The target is a bacterial DUF3010 family protein.

Target sequence: MIVCGMEMAASESRLVLLSGNKSDFHHLDVKPRKIKIADDENAEEVRAFRDSLFAFLRAKNVDMVAIKKRGKKGEYAGGPIGFKLEAIAQLYEECPVSLIAAQTITVNINRHAPEIPDTLLKYQYAAFQTAFTVLP

Starting nanobody, numbered sequentially along the chain: QVQLQESGGGLVQAGGSLRLSCVASGRIPSDAYMVWFRQAPGKERKFVAAIRGGRTIYAESVKGRFTISRDNAKNTVHLQMNSLKPEDTAVYYCHSFSDTDPDQYWGKGTQVTVSS

The predicted pose of the binder on its target:
């Protein structure tokens, strides 16, 4: 089972692929590690982001997409571009795409305490935790 | 705690049909995915089909041959498998997942064997 974890931050989708299960998982260290949207107010650039993301998911044979759910209200609410990227990712029709609550991720990470693969860059850590949360 | 139990697996000839069932023994959130995965010998577990709120999703390899359906009153999900091929041979797992439950639920699997 290949899980793609995602964090939408600033104007980019940060990506991690994990294979296996919570007891024995592997980071699939593939490129790109993130996909940016050049201009979220330009329809051609919105379509380019979609096409790049969907091509990545198909090419890597992803079985499940897990997106770290963004806060909509309050002091810690997510930025507007990230919600556009989240919505675009939810249009993917070739596997389940789930928004994972931050508290669900935190509970899962605290319960299992997985070691962070040394192949990850620091900006990928939230996407990693999100992918790990949905592994069997 | 939710437990998932699959049934309906067996041996069938190529071109035949099987209907798998998965019964949940506890409450499944209304916004949860109910998902079928399969694992062929020596291979990774792969997505087959999912249902959430009446919307269905299929892996390309099974589109047009497999149909997922859900009976909320009986807390059951079904996988109708038609036009079976030898490459459909696998253990089929039922899975439930939602963003409102930190736990995931997997069934123990049911064997499907498609002979030439």
């Amino acid at each position: 089972m290949i899980v793609c974890g995602m964090e939408m931050a600033a104007s980019e989708s940060r990506l991690v692929l994990l294979s296996g299960n919570k007891s024995d998982f592997h980071h699939l260290d593939v490129k790109p590690r993130k996909i940016k949207i050049a201009d979220d107010e330009n329809a051609e650039e919105v379509r380019a982001f979609r096409d790049s993301l969907f091509a990545f998911l198909r090419a890597k044979n992803v079985d499940m997409v897990a997106i770290k759910k963004r806060g909509k209200k309050g002091e810690y609410a997510g930025g507007p571009i990230g919600f556009k990227l989240e919505a675009i990712a939810q249009l993917y029709e070739e596997c389940p795409v789930s928004l994972i609550a931050a508290q669900t991720i935190t509970v899962n990470i605290n319960r299992h305490a997985p070691e962070i693969p040394d192949t990850l860059l620091k900006y990928q850590y939230a996407a990693f935790q999100t992918a790990f949360t949905v592994l069997p | 705690q939710v437990q998932l139990q699959e049934s309906g697996g067996g041996l069938v000839q190529a071109g035949g049909s099987l209907r798998l069932s998965c019964v949940a023994s506890g409450r499944i959130p209304s916004d949860a995915y109910m998902v079928w995965f399969r694992q062929a010998p020596g291979k990774e577990r792969k997505f087959v089909a999912a249902i959430r709120g009446g919307r269905t999703i299929y892996a390309e390899s099974v589109k047009g041959r497999f149909t997922i359906s859900r009976d909320n009153a009986k807390n059951t999900v079904h996988l109708q498998m038609n036009s079976l091929k030898p490459e459909d041979t696998a253990v089929y797992y039922c899975h439930s997942f939602s963003d409102t439950d930190p736990d995931q639920y997997w069934g123990k699997g049911t064997q499907v064997t498609v002979s030439s």

Every structure and binding effect described here is a computed prediction, not a measurement.

In trial 1, variant D99M is predicted to be strongly affinity-lowering. The binder's Asp99, in CDR3, packs against the target's Leu99 and hydrogen-bonds through its backbone to Thr104. With methionine, no reliable bound arrangement emerges. This hints that the position suits a carboxylate better than a hydrophobic chain.

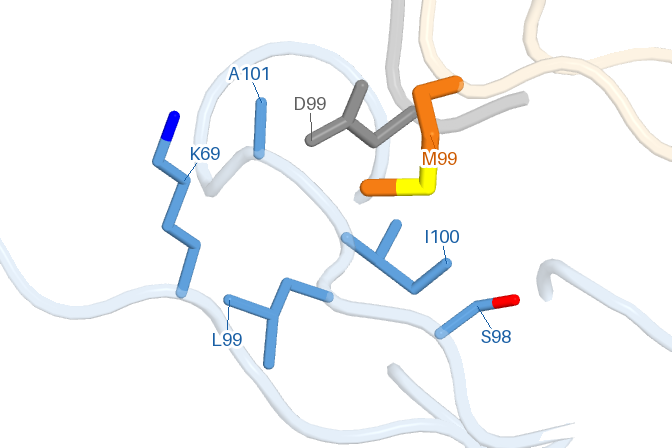
D99M near the target's Lys69 and Ser98 to Ala101, with the old side chain gray, the new one orange and target residues blue. Throughout, dashed lines are the polar contacts of just the one model drawn; a bond that most other predictions lack is treated as absent in the text.

After R55V in trial 2, the binder is expected to bind far more loosely. Arg55 in CDR2 only grazes the target's Glu93, yet the valine variant cannot be placed with confidence. So faint a contact does not explain the loss.

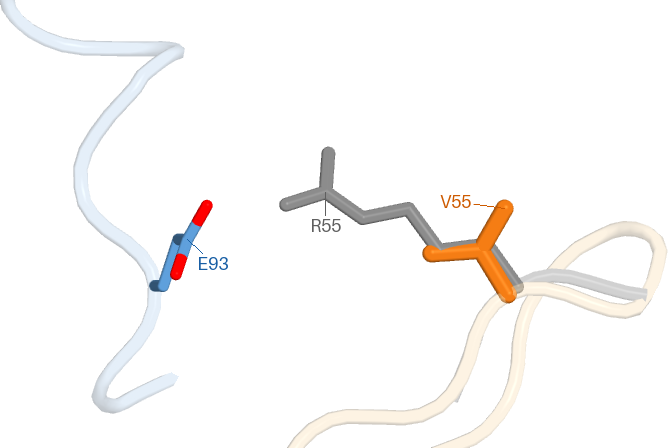
R55V beside the target's Glu93.

For binding to the target, R55S in trial 3 is predicted to be very harmful. Serine also leaves the complex uncertain. A small polar side chain does no better than a small hydrophobic one, so reach or loop shape may matter here. The starting design remains the parent sequence.

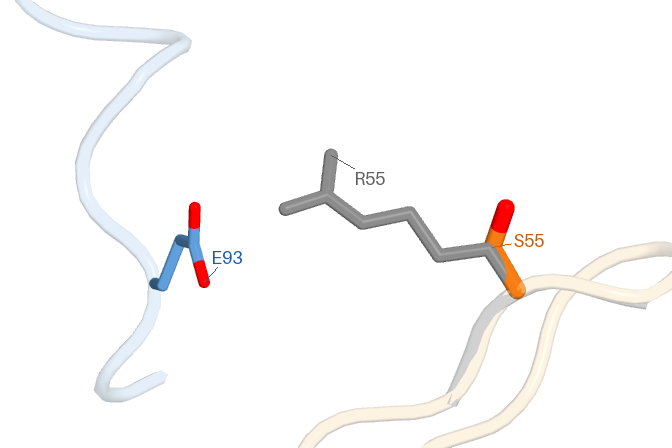
R55S laid onto the earlier design's pose, with the target's Glu93.

In trial 4, variant Y33W+I57K+D99E+T100R is predicted to enhance affinity. In CDR1, Trp33 keeps tyrosine's packing on the target's Pro96 but hydrogen-bonds to Ser98 instead of the Val97 backbone. In CDR2, Ile57 packs on the target's Glu94 and Cys95, whereas Lys57 packs on Glu93 and Cys95 and bonds to the backbone of Tyr92 and Cys95.

In CDR3, the longer Glu99 keeps aspartate's contacts and adds a salt bridge to the target's Lys69, packing on Ile100 and a backbone bond with Ala101. Arg100 bonds through its backbone to the target's Thr104, where threonine has no stable partner. The binder's Ala50 and Pro102 also pick up contacts with Pro96 and Asn108, respectively. No single swap can take the credit, and all four enter the parent sequence.

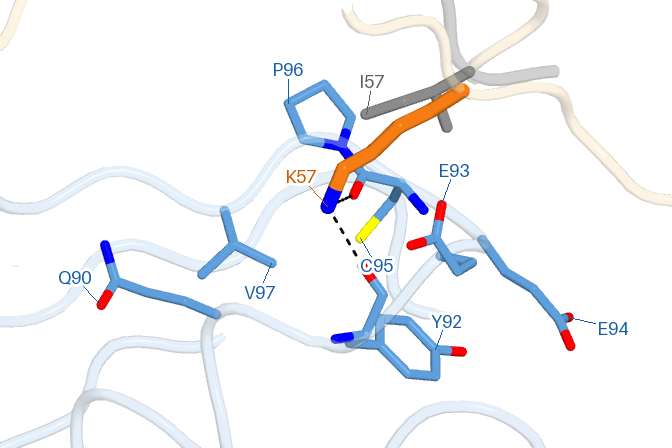
I57K with the target's Gln90 and Tyr92 to Val97.

After P102A in trial 5, the binder is predicted to bind tighter. Pro102 in CDR3 packs on the target's Thr104 and Val107 and bonds to Asn108, while alanine just brushes Thr104 and Thr133. Nearby, the binder's Gln104 trades packing on Val134 for hydrogen bonds to the backbone of Val134 and Leu135. The binder's Glu99 gains packing on Ser98 but loses its bond to Thr104, and Asp103 loses a salt bridge to the target's Arg111. Removing proline's rigid ring may let the loop settle more favorably. The swap is kept.

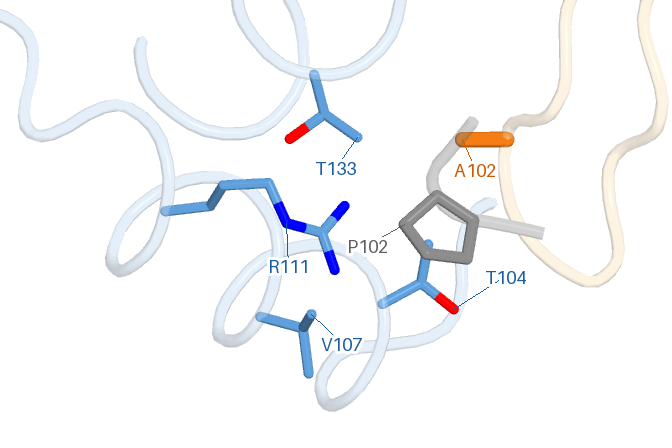
P102A with the target's Thr104, Val107, Arg111 and Thr133.

For binding to the target, R55H in trial 6 is predicted to be beneficial. Arg55 has no lasting contact in this parent sequence, whereas histidine hydrogen-bonds to the target's Glu93. Its ring may offer a donor at a distance that valine and serine cannot, with less flexibility than arginine. His55 is carried forward.

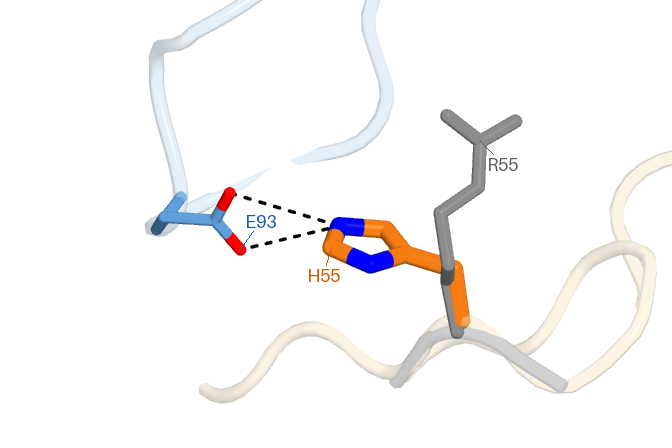
R55H beside the target's Glu93.

In trial 7, variant R100N is predicted to lower affinity sharply. The binder's Arg100 bonds to the target's Thr104 through its backbone, which asparagine could in principle do too, yet the variant has no dependable pose. The contacts leave this unexplained, and arginine stays.

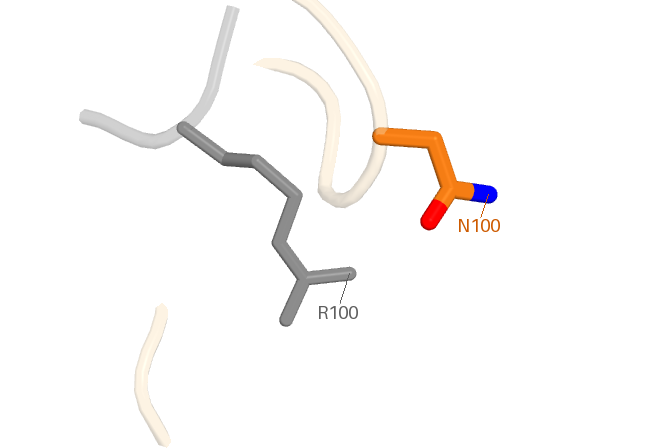
R100N laid onto the earlier design's pose, with no target residue close enough to draw.

After K57I in trial 8, the binder is expected to bind tighter. Restoring isoleucine gives up lysine's bonds to the target's backbone at Tyr92 and Cys95, keeps the packing on Glu93 and Cys95, and adds Pro96. A branched hydrophobic side chain seems to fit this loop better, even though the binder's His55 loses its bond to Glu93. Ile57 returns to the parent sequence. A swap that arrives in a successful group can still be worth undoing.

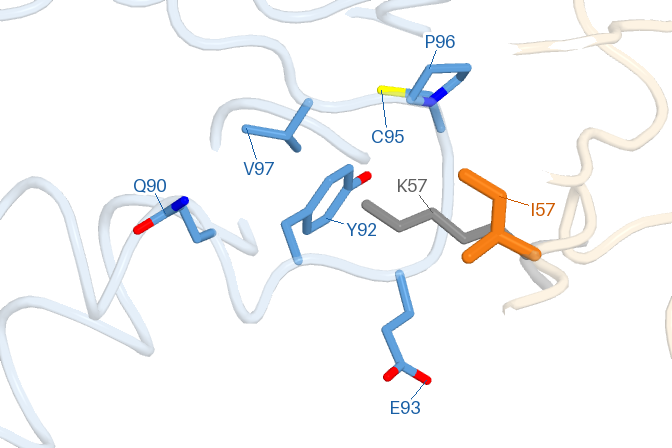
K57I with the target's Gln90, Tyr92, Glu93 and Cys95 to Val97.

For binding to the target, I57S+A59R+F97L+A102G in trial 9 is predicted to be very harmful. In CDR2, Ser57 replaces isoleucine's packing with a bond to the backbone of the target's Glu93, and Arg59 finds no stable partner where alanine grazes Glu94. In CDR3, Phe97 packs on the target's Ile100 and Val134, but leucine only skims Met64 and Ser98. Gly102 keeps just a faint touch on Thr104. The binder's Val35 gains packing on Pro96, while Arg100 loses its bond to Thr104. Lost hydrophobic packing is a plausible cause, though the blame cannot be divided. The group is discarded.

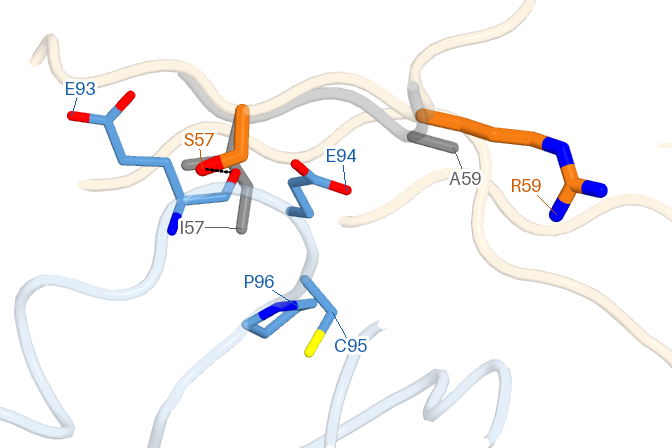
I57S and A59R with the target's Glu93 to Pro96.

In trial 10, variant Y58D is predicted to roughly preserve affinity. Tyrosine and aspartate at this CDR2 position both make only glancing contact with the target's Glu93 and Glu94. The side chain is probably too peripheral for the added negative charge to matter. Tyr58 stays.

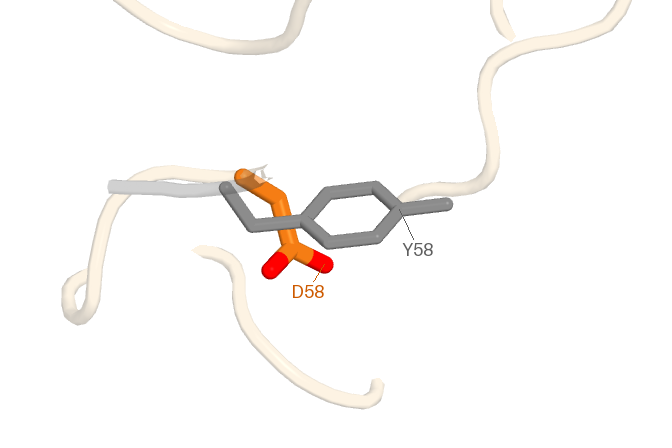
Y58D, with no target residue close enough to draw.

After V35F in trial 11, the binder is predicted to bind more loosely. Val35 in CDR1 scarcely reaches the target's Pro96, while phenylalanine packs on Pro96 and Met64, and the binder's Phe97 also gains Met64. However, the binder's Phe47 loses its packing on Glu94, and Ile57 loses Glu93. The bulky ring may fill one space at the cost of its neighbors' fit, and it is not kept.

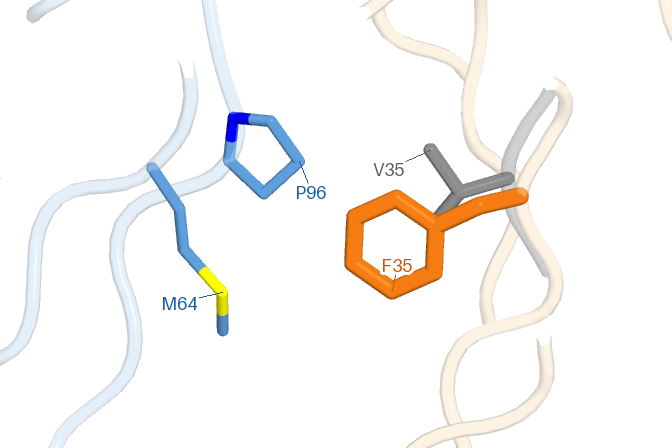
V35F with the target's Met64 and Pro96.

For binding to the target, E99N in trial 12 is predicted to be very harmful. In the current parent sequence, Glu99 packs on and hydrogen-bonds to the target's Ser98, and also bonds to the Leu99 backbone. The shorter, neutral asparagine retains only the Leu99 bond. Together with the methionine result, this suggests a preference for an acidic side chain. Glu99 remains.

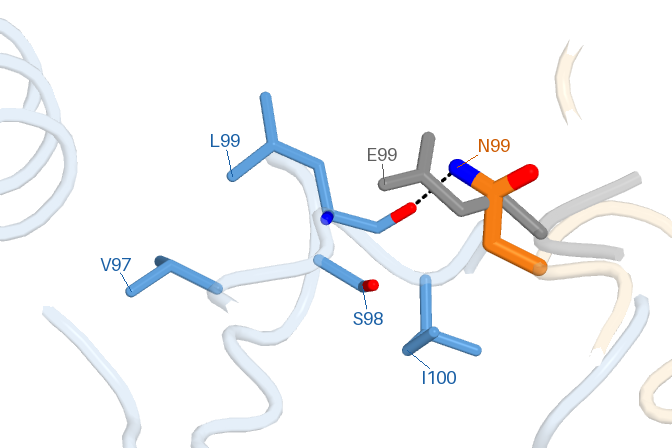
E99N with the target's Val97 to Ile100.

In trial 13, variant D103V is predicted to enhance affinity. Neither aspartate nor valine makes a persistent target contact at this CDR3 position, so the contacts do not explain the gain. With the Arg111 salt bridge already gone, the charge may be dispensable. Val103 joins the parent sequence.

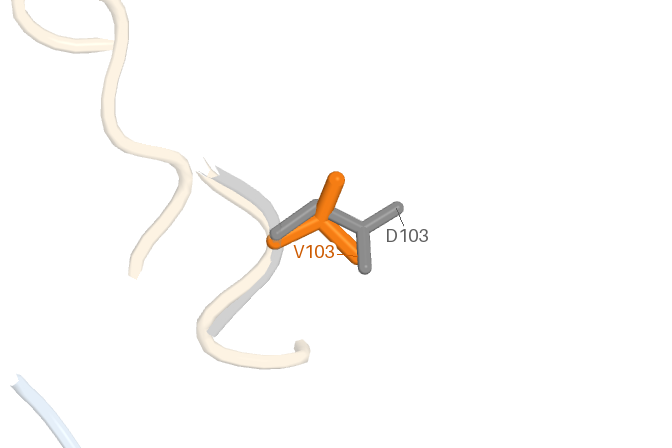
D103V, with no target residue close enough to draw.

After F97I in trial 14, the binder is expected to bind far more loosely. Isoleucine keeps phenylalanine's packing on the target's Val134 but loses Ile100. The binder's Trp33 shifts its bond from Ser98 to the Val97 backbone, and Glu99 loses its bond to Leu99. The binder's Val35 and Phe37 gain packing on Pro96 and Met64, and its Glu60 moves away from the like-charged Glu94, but these changes do not compensate. The smaller side chain apparently lets the interface slip, and the swap is dropped.

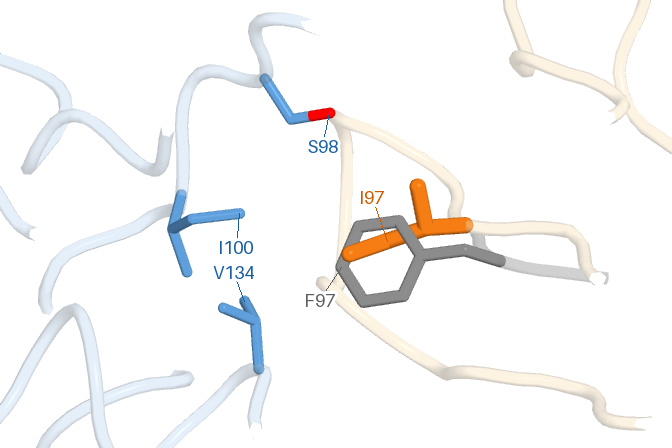
F97I with the target's Ser98, Ile100 and Val134.

For binding to the target, F97L in trial 15 is predicted to be harmful. Leucine loses the packing on the target's Ile100 and Val134 and only brushes Met64 and Ser98. Again the binder's Trp33 bonds to the Val97 backbone and Val35 packs on Pro96. Hydrophobicity alone seems insufficient without the ring's size and shape, and this swap probably contributes to the loss in trial 9. Phe97 stays.

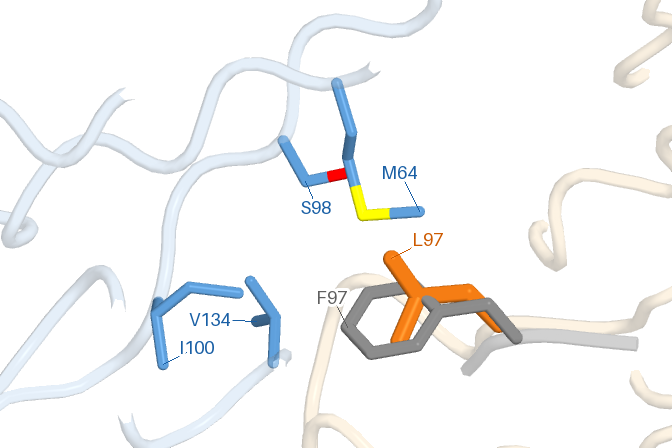
F97L with the target's Met64, Ser98, Ile100 and Val134.

In trial 16, variant H55Y is predicted to leave affinity about the same. Tyrosine hydrogen-bonds to the target's Glu93, which histidine now only grazes. That bond brings no clear gain, so a ring at this position may matter more than the bond itself. His55 is retained.

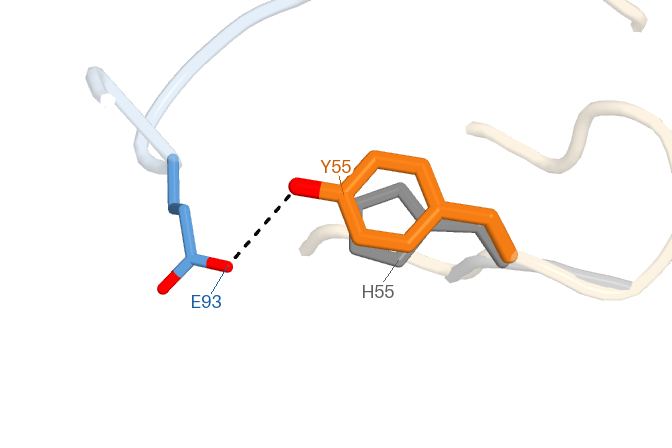
H55Y beside the target's Glu93.

The best design is the parent sequence from trial 13, carrying Y33W+R55H+D99E+T100R+P102A+D103V. It is predicted to bind far better than the starting nanobody, with a confidently modelled interface.

Final sequence: QVQLQESGGGLVQAGGSLRLSCVASGRIPSDAWMVWFRQAPGKERKFVAAIRGGHTIYAESVKGRFTISRDNAKNTVHLQMNSLKPEDTAVYYCHSFSERDAVQYWGKGTQVTVSS

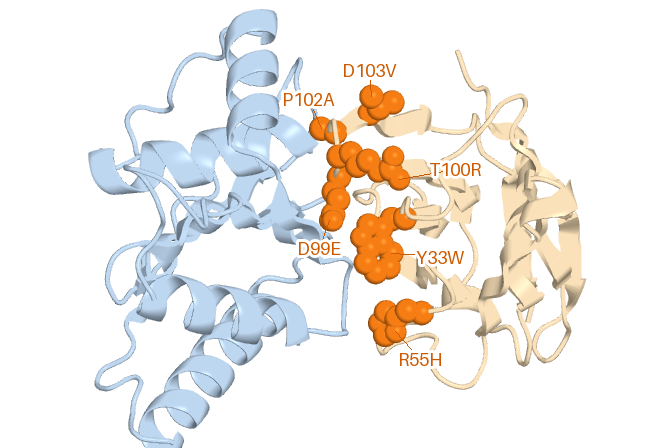
The whole final complex, with the target pale blue, the binder pale orange and side chains that differ from the start as orange spheres.

The predictions favor a binder that covers the target's Glu93 to Ile100 stretch and both chain ends. Framework residues carry much of this interface, though their replacement is untested. The binder's Phe37, Glu44, Arg45 and Trp106 hold the target's Met1, Lys46 forms a salt bridge with Asp63, and Phe47 lies across Asp63 and Glu94 to Pro96. In CDR3, Gln104 bonds to the backbone of Val134 and Leu135.

In the binder's loops, the predictions favor an aromatic ring at 97 against Ile100 and Val134, a branched hydrophobic residue at 57 against Cys95 and Pro96, and glutamate at 99 beside Ser98. Trp33 fits over Pro96, though its own contribution is never isolated. Histidine or tyrosine suits 55, arginine is preferred to asparagine at 100, and alanine at 102 and valine at 103 help, perhaps through loop shape. The predictions disfavor small side chains at 55, phenylalanine at 35, isoleucine or leucine at 97, and neutral replacements at 99.